Target, a putative Se/S carrier protein-like domain-containing protein from Bacillota: MEHYFLFAFDSPHAAISAQRLLSGCGAVVMPTLRSITASCGMSLRLRDEAIEQAKAIMRASGISPALYRLYRVEQEGKETRCNLVEF
Binder, a nanobody, as it stands at the start: QVQLVESGGGLVQPGGSLRLSCAASGSISSLLLMGWYRQAPGEQRESVASMLDDGLAFYADSVKGRFTISRDNAKNTVALQMNSLKPEDTAVYYCHAIVNTSGKNTLYWGQGTQVTVSS

Where does the binder sit? It lies across two helices of the target and the loops that follow them. One helix supplies His13, Ser17, Arg20 and Leu21, and leads into a loop with Ser23, Gly24 and Cys25. The other supplies Gln53, Ala56, Ile57, Arg59, Ala60 and Ser61, followed by Gly62 and Ile63. The surface is mostly oily or small, with a positive charge at Arg20. Residues are numbered sequentially along each chain.

What holds the starting design there? In CDR1, the binder's Leu32 and Leu33 rest on the target's Leu21. In CDR2, Asp53 and Asp54 form salt bridges with Arg20, Ser50 hydrogen-bonds to the backbone of Ser61, Leu52 meets Leu21, and Phe58 covers Ser17, Gly62 and Ile63. In CDR3, His96, Asn105 and Leu107 reach the second helix, and Asn105 also reaches Leu21. Tyr37, from the framework, touches Arg59 and Ala60.

How far can this be trusted? The structures and binding effects described here are all computed; none has been measured.

Each design below changes the baseline, meaning the best design so far. At first, that is the starting binder.

## F58Y with I98R

Is binding to the target preserved, improved, or reduced following F58Y and I98R together?

Reduced, and by a wide margin, in the prediction. The baseline stays as it is. Phe58 in CDR2 covers the target's Ser17, Gly62 and Ile63, while Ile98 in CDR3 only grazes Leu21 and Ile57. The modelled pose is too uncertain to show what replaces these contacts. A charged arginine near two oily target residues is a plausible cost, but the pair can't be separated here.

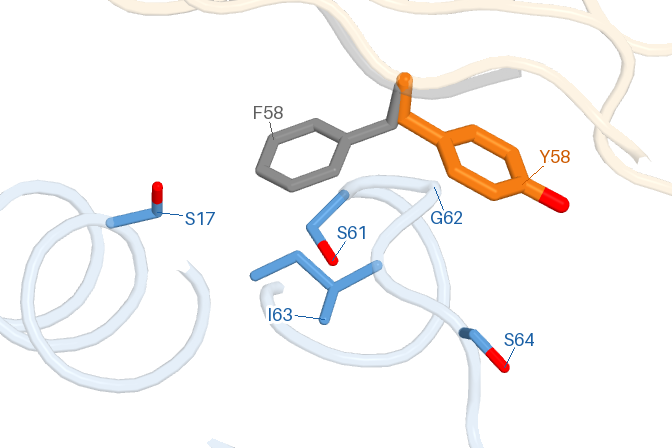
Close-up of F58Y laid onto the earlier design's pose, with the old side chain gray, the new one orange and the target's Ser17, Gly62 and Ile63 among the residues in blue. Only one of the repeated predictions is pictured each time, with dashes for its possible hydrogen bonds; the description keeps to bonds found in a majority of the models.

## N105L

After N105L, does the binder bind the target more or less avidly?

Less avidly, it seems from the model, so the baseline is unchanged. In CDR3, the Asn105 side chain hydrogen-bonds to the backbone of the target's Leu21, and its own backbone bonds to Gln53. No reliable contacts can be read for Leu105. Leucine puts an oily side chain where a polar one sat, which probably suits this spot poorly.

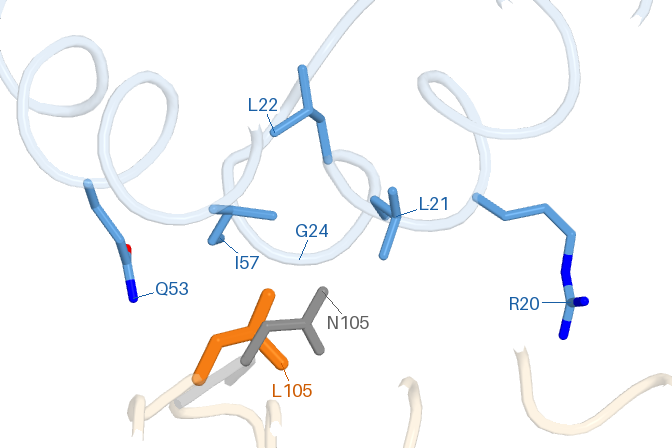
Close-up of N105L, with the target's Leu21, Gly24, Gln53 and Ile57 among the residues drawn.

## F58D

Would you keep the F58D variant or drop it?

Drop it; predicted binding suffers badly, and Phe58 stays in the baseline. That CDR2 ring lies over the target's Ser17, Gly62 and Ile63. Aspartate is small and charged, with no ring to cover them, which likely explains the loss. The new contacts themselves can't be made out with confidence.

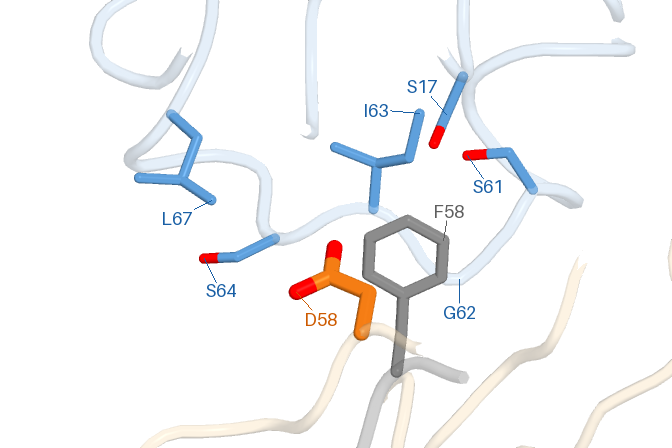
Close-up of F58D, with the target's Ser17, Gly62 and Ile63 among the residues drawn.

## L32V with L33D

Is binding to the target preserved, improved, or reduced following L32V and L33D together?

Reduced, and strongly, by the model's estimate. Neither change is carried forward. These CDR1 neighbors both rest on the target's Leu21, and Leu33 also touches Ser61. The prediction doesn't settle where Val32 and Asp33 go. Placing a negative charge against an oily leucine is the likelier problem, though the design doesn't isolate it from L32V.

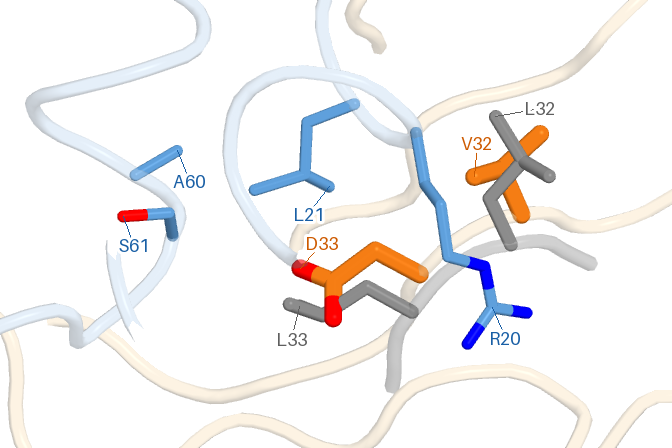
Close-up of L32V and L33D, with the target's Arg20, Leu21, Ala60 and Ser61 drawn.

## S50W

After S50W, does the binder bind the target more or less avidly?

Much less avidly, the prediction suggests, so Ser50 stays. This small CDR2 side chain hydrogen-bonds to the backbone of the target's Ser61. Tryptophan is far larger and probably can't take the same space. How it would sit is left unclear by the model.

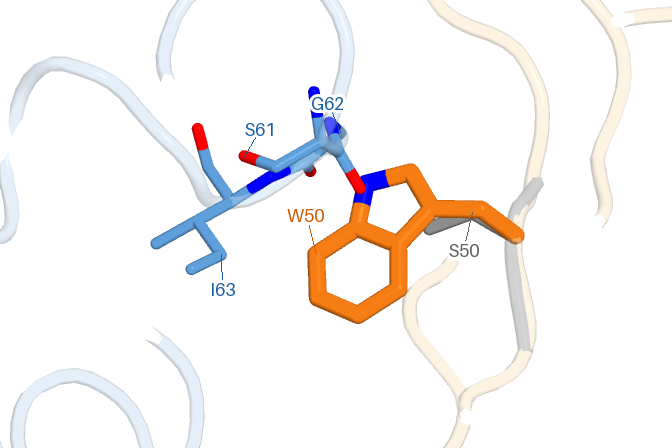
Close-up of S50W laid onto the earlier design's pose, with the target's Ser61, Gly62 and Ile63 drawn.

## D54Q

Would you keep the D54Q variant or drop it?

Keep it; predicted binding improves, and Gln54 joins the baseline. In CDR2, Asp54 forms a salt bridge with the target's Arg20. Gln54 has no charge and instead lies against that same arginine, while the neighboring Asp53 still offers a negative charge. The contacts alone don't explain why giving up a salt bridge should help.

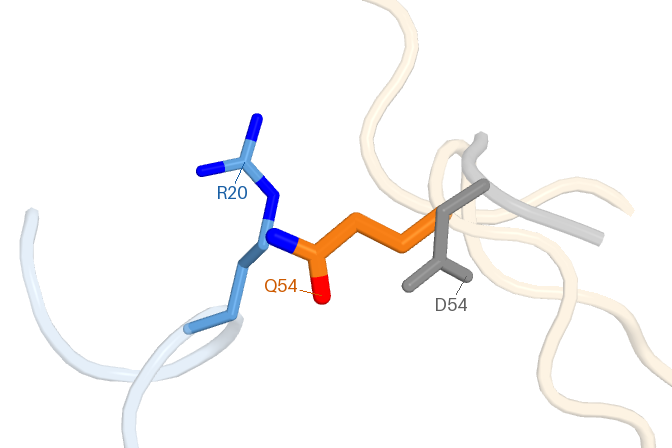
Close-up of D54Q, with the target's Arg20 drawn.

## F58R

Is binding to the target preserved, improved, or reduced following F58R?

Reduced, and heavily, according to the prediction. The baseline keeps Phe58 along with Gln54. Phe58 covers the target's Ser17, Gly62 and Ile63; arginine is long enough to reach them but brings a charge and no aromatic ring, a likely mismatch. Its actual contacts remain unresolved.

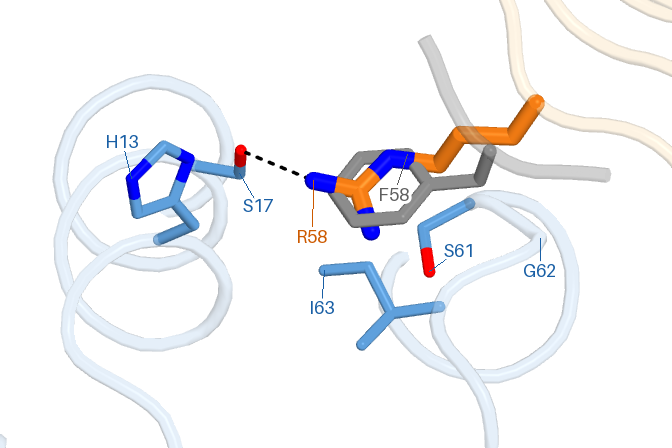
Close-up of F58R, with the target's His13, Ser17, Ser61, Gly62 and Ile63 drawn.

## L33G with N105D

After L33G and N105D together, does the binder bind the target more or less avidly?

Far less avidly, it seems from the model, and both changes are left behind. Leu33 in CDR1 touches the target's Leu21 and Ser61. Asn105 in CDR3 hydrogen-bonds to the backbone of Leu21 through its side chain and to Gln53 through its backbone. Glycine has no side chain to cover Leu21, and aspartate adds a charge. Either could hurt, and nothing here tells them apart, as the new pose is unreliable.

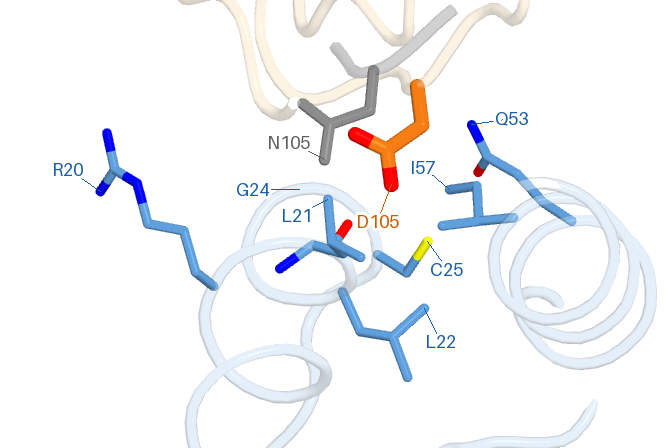
Close-up of N105D laid onto the earlier design's pose, with the target's Leu21, Gly24, Gln53 and Ile57 among the residues drawn.

## F58Y

Would you keep the F58Y variant or drop it?

Keep it; predicted binding improves, and Tyr58 joins Gln54 in the baseline. Tyrosine retains the ring's contacts with the target's Ser17, Gly62 and Ile63. It also gains hydrogen bonds to Ser17 and to the backbone of His13. The added hydroxyl, on an otherwise similar ring, is the likely source of the gain.

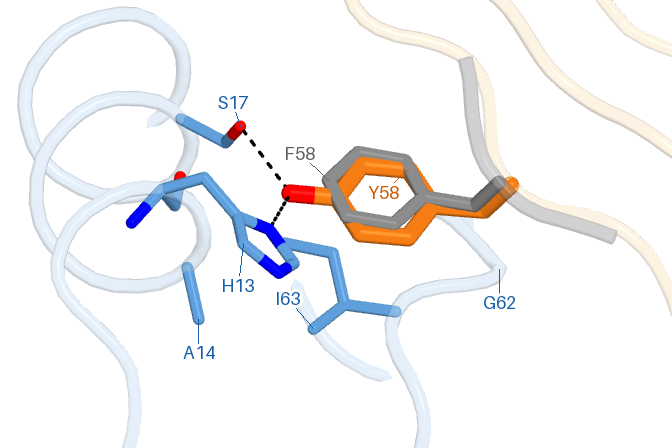
Close-up of F58Y, with the target's His13, Ala14, Ser17, Gly62 and Ile63 drawn.

## Y58I

Is binding to the target preserved, improved, or reduced following Y58I?

Reduced, and by a large amount, in the prediction, so Tyr58 remains. Ile58 still touches the target's Gly62 and Ile63, but it loses Ser17 and both hydrogen bonds. Elsewhere, the binder's Leu52 lets go of Leu21. Isoleucine is oily but has neither a ring nor a polar group, so oiliness alone probably isn't enough here.

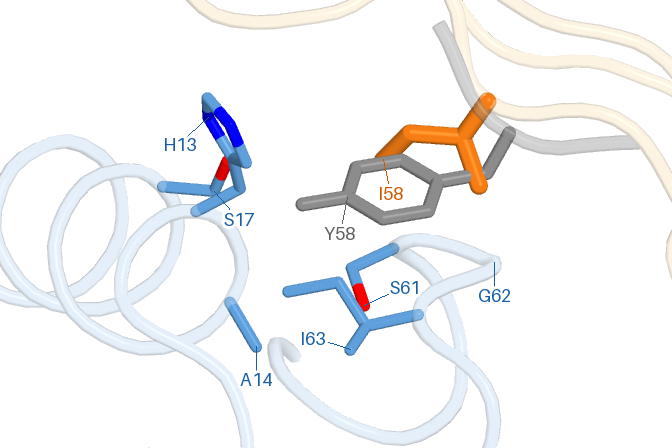
Close-up of Y58I, with the target's His13, Ser17, Gly62 and Ile63 among the residues drawn.

## L32F

After L32F, does the binder bind the target more or less avidly?

Much less avidly, by the model's reckoning. The baseline keeps Leu32, which now lies against both Arg20 and Leu21 of the target. Phenylalanine is also oily, but bulkier and more rigid, so it may not fit this CDR1 position. With no trustworthy view of its new contacts, that remains a guess.

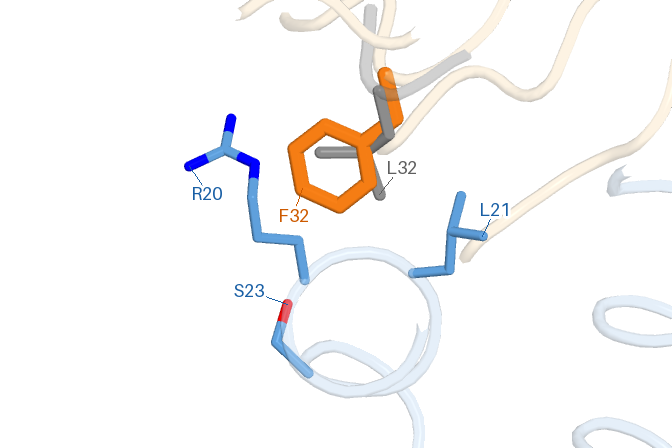
Close-up of L32F, with the target's Arg20, Leu21 and Ser23 drawn.

## L56V with L107F

Would you keep the variant with L56V and L107F or drop it?

Drop it; binding is predicted to suffer. In CDR2, Leu56 touches the target's His13, whereas Val56 just grazes Ser17. In CDR3, Leu107 spans Ala56, Ile57 and Ala60, but Phe107 loses Ala60, as does the binder's Tyr37. Gln54, Ile98 and Asn105 pick up contacts that evidently don't compensate. A larger ring at 107 may disturb its surroundings, though the two changes aren't separated.

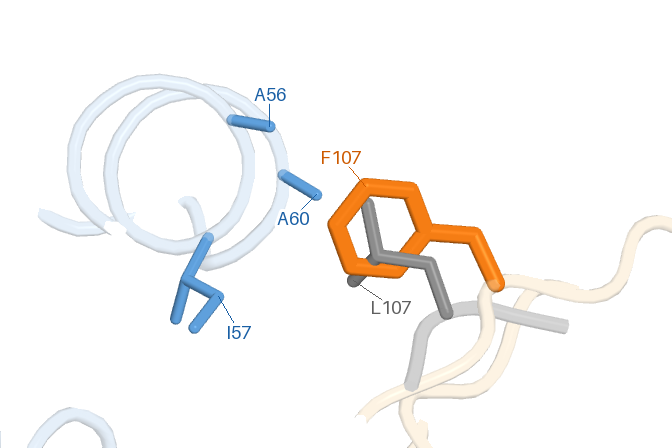
Close-up of L107F, with the target's Ala56, Ile57 and Ala60 drawn.

## L56S

Is binding to the target preserved, improved, or reduced following L56S?

Preserved, as far as the prediction can tell, and the baseline keeps Leu56. Ser56 gives up the contact with the target's His13 and only brushes Ser17. The lost contact therefore seems to matter little. That shifts some suspicion for the previous design onto L107F, without proving it.

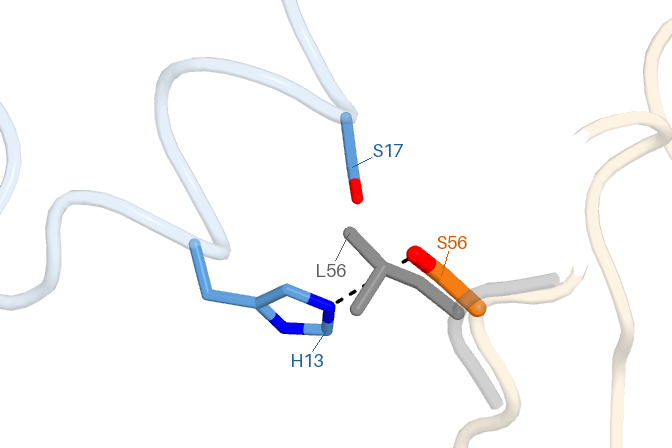
Close-up of L56S, with the target's His13 and Ser17 drawn.

## L32T

After L32T, does the binder bind the target more or less avidly?

Less avidly, it seems from the prediction, so Leu32 stays. Thr32 still touches the target's Leu21 but loses Arg20, and the binder's Leu52 also loses Leu21. Gln54 gains a contact with Arg20. Threonine is smaller and more polar than leucine, so it probably covers this oily patch less well.

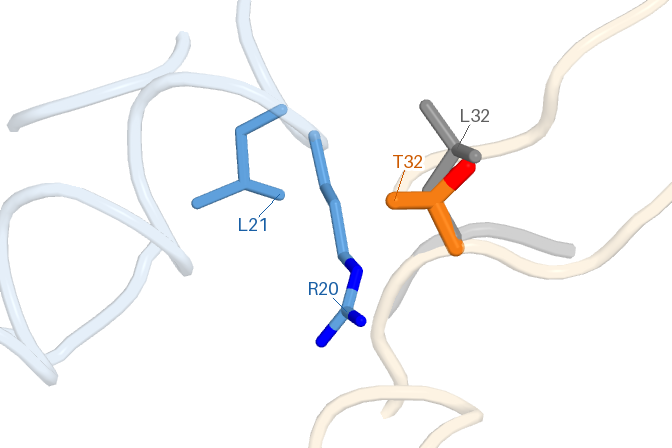
Close-up of L32T, with the target's Arg20 and Leu21 drawn.

## N105S

Would you keep the N105S variant or drop it?

Either way; predicted binding hardly shifts, and the baseline keeps Asn105. Ser105 loses the side-chain hydrogen bond to the backbone of the target's Leu21 and the contact with Gly24. Its backbone still bonds to Gln53. A small polar residue seems to be tolerated, perhaps because that backbone bond survives.

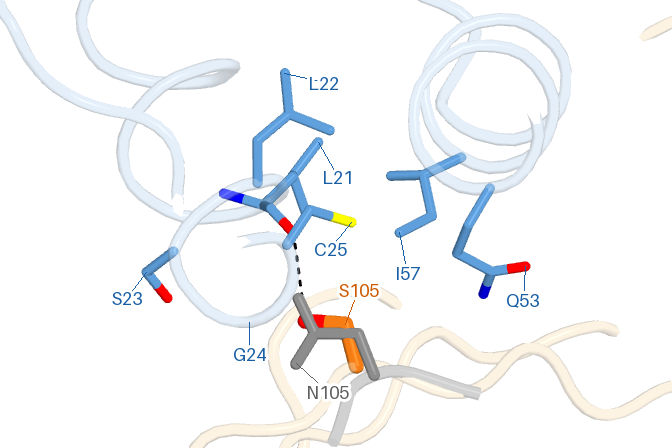
Close-up of N105S, with the target's Leu21, Gly24, Gln53 and Ile57 among the residues drawn.

## L52M

Is binding to the target preserved, improved, or reduced following L52M?

Preserved, the model suggests, so Leu52 remains in the baseline. Both side chains touch the target's Ser17, Arg20 and Leu21 from CDR2. Methionine is oily and similar in size to leucine, which fits the unchanged result.

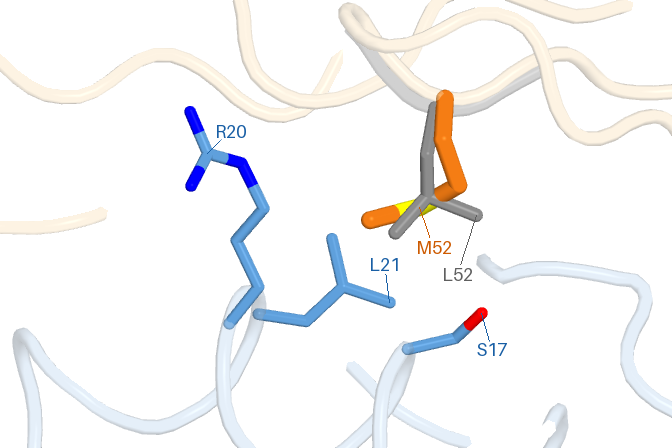
Close-up of L52M, with the target's Ser17, Arg20 and Leu21 drawn.

## L52F

After L52F, does the binder bind the target more or less avidly?

Less avidly, it seems from the computed result, and Leu52 stays. Phe52 keeps the target's Ser17 and Leu21 but loses Arg20. In CDR1, the binder's Leu32 loses both Arg20 and Leu21, and Leu33 loses Leu21. The bulkier ring probably crowds out these neighbors.

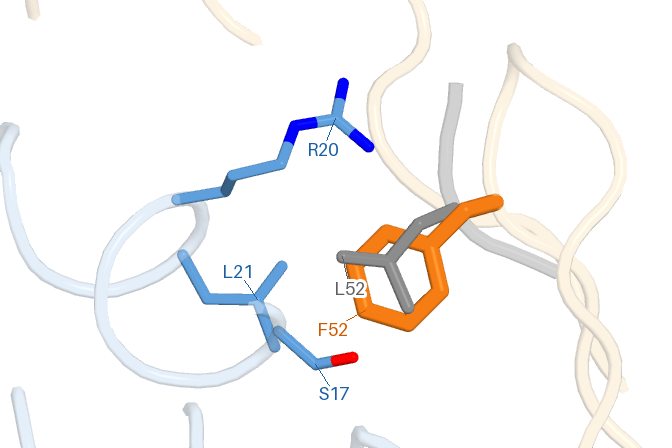
Close-up of L52F, with the target's Ser17, Arg20 and Leu21 drawn.

## N100L with T106N

Would you keep the variant with N100L and T106N or drop it?

Keep it; predicted binding improves, and both changes enter the baseline. Neither CDR3 residue does much directly: Leu100 brushes the target's Ser23 and Gly24, and Asn106 brushes Gln53. The clearer gain is at the unchanged Asn105, whose side chain adds hydrogen bonds to the backbones of Gly24 and Cys25 and touches Ile57. The two changes may help by resettling the loop, but their shares are unknown.

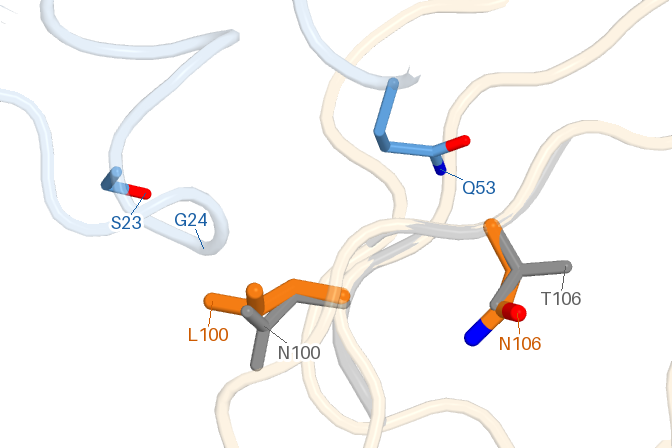
Close-up of N100L and T106N, with the target's Ser23, Gly24 and Gln53 drawn.

## The design that stands at the end

Which design comes out best? It is the last baseline, carrying D54Q, F58Y, N100L and T106N. It is predicted to bind far better than the start, with moderate confidence in its modelled interface.

The final binder: QVQLVESGGGLVQPGGSLRLSCAASGSISSLLLMGWYRQAPGEQRESVASMLDQGLAYYADSVKGRFTISRDNAKNTVALQMNSLKPEDTAVYYCHAIVLTSGKNNLYWGQGTQVTVSS

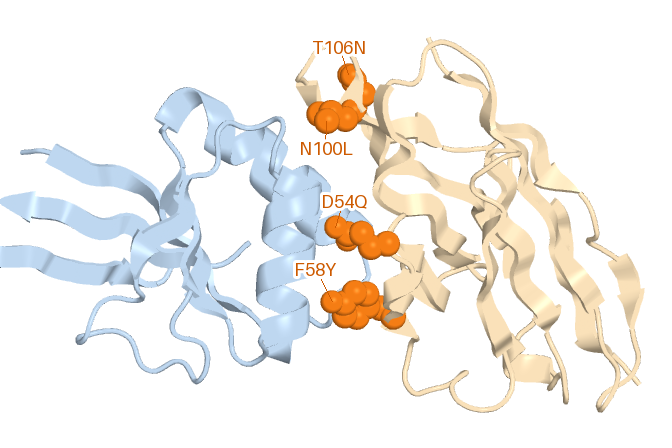
The whole final complex, with the target pale blue, the binder pale orange and the side chains that differ from the start shown as orange spheres.

## What this target wants from a binder

Which positions carry the interface? The predictions favor tyrosine at 58, where a ring covers Ser17, Gly62 and Ile63 and a hydroxyl adds hydrogen bonding. Phenylalanine is second best; aspartate, arginine and isoleucine all cost heavily.

What belongs around the target's Leu21 and Arg20? Leucine at 32 is favored over phenylalanine or threonine. At 52, leucine or methionine serves, but phenylalanine doesn't. Leucine at 33 looks sensible, though its replacements were only tried alongside other changes. Glutamine is favored over aspartate at 54, next to an Asp53 that was never varied.

Where do small or polar side chains fit? Serine suits 50, and tryptophan there is costly. Asparagine or serine works at 105, while leucine weakens binding; aspartate was tried only in a pair. Position 56 appears forgiving.

What should be avoided? Charge at 58, and bulky rings at 32 and 52. Arginine at 98 and phenylalanine at 107 are suspects rather than settled cases, since each came with a second change. Leucine at 100 and asparagine at 106 are favored as a pair, and only as a pair.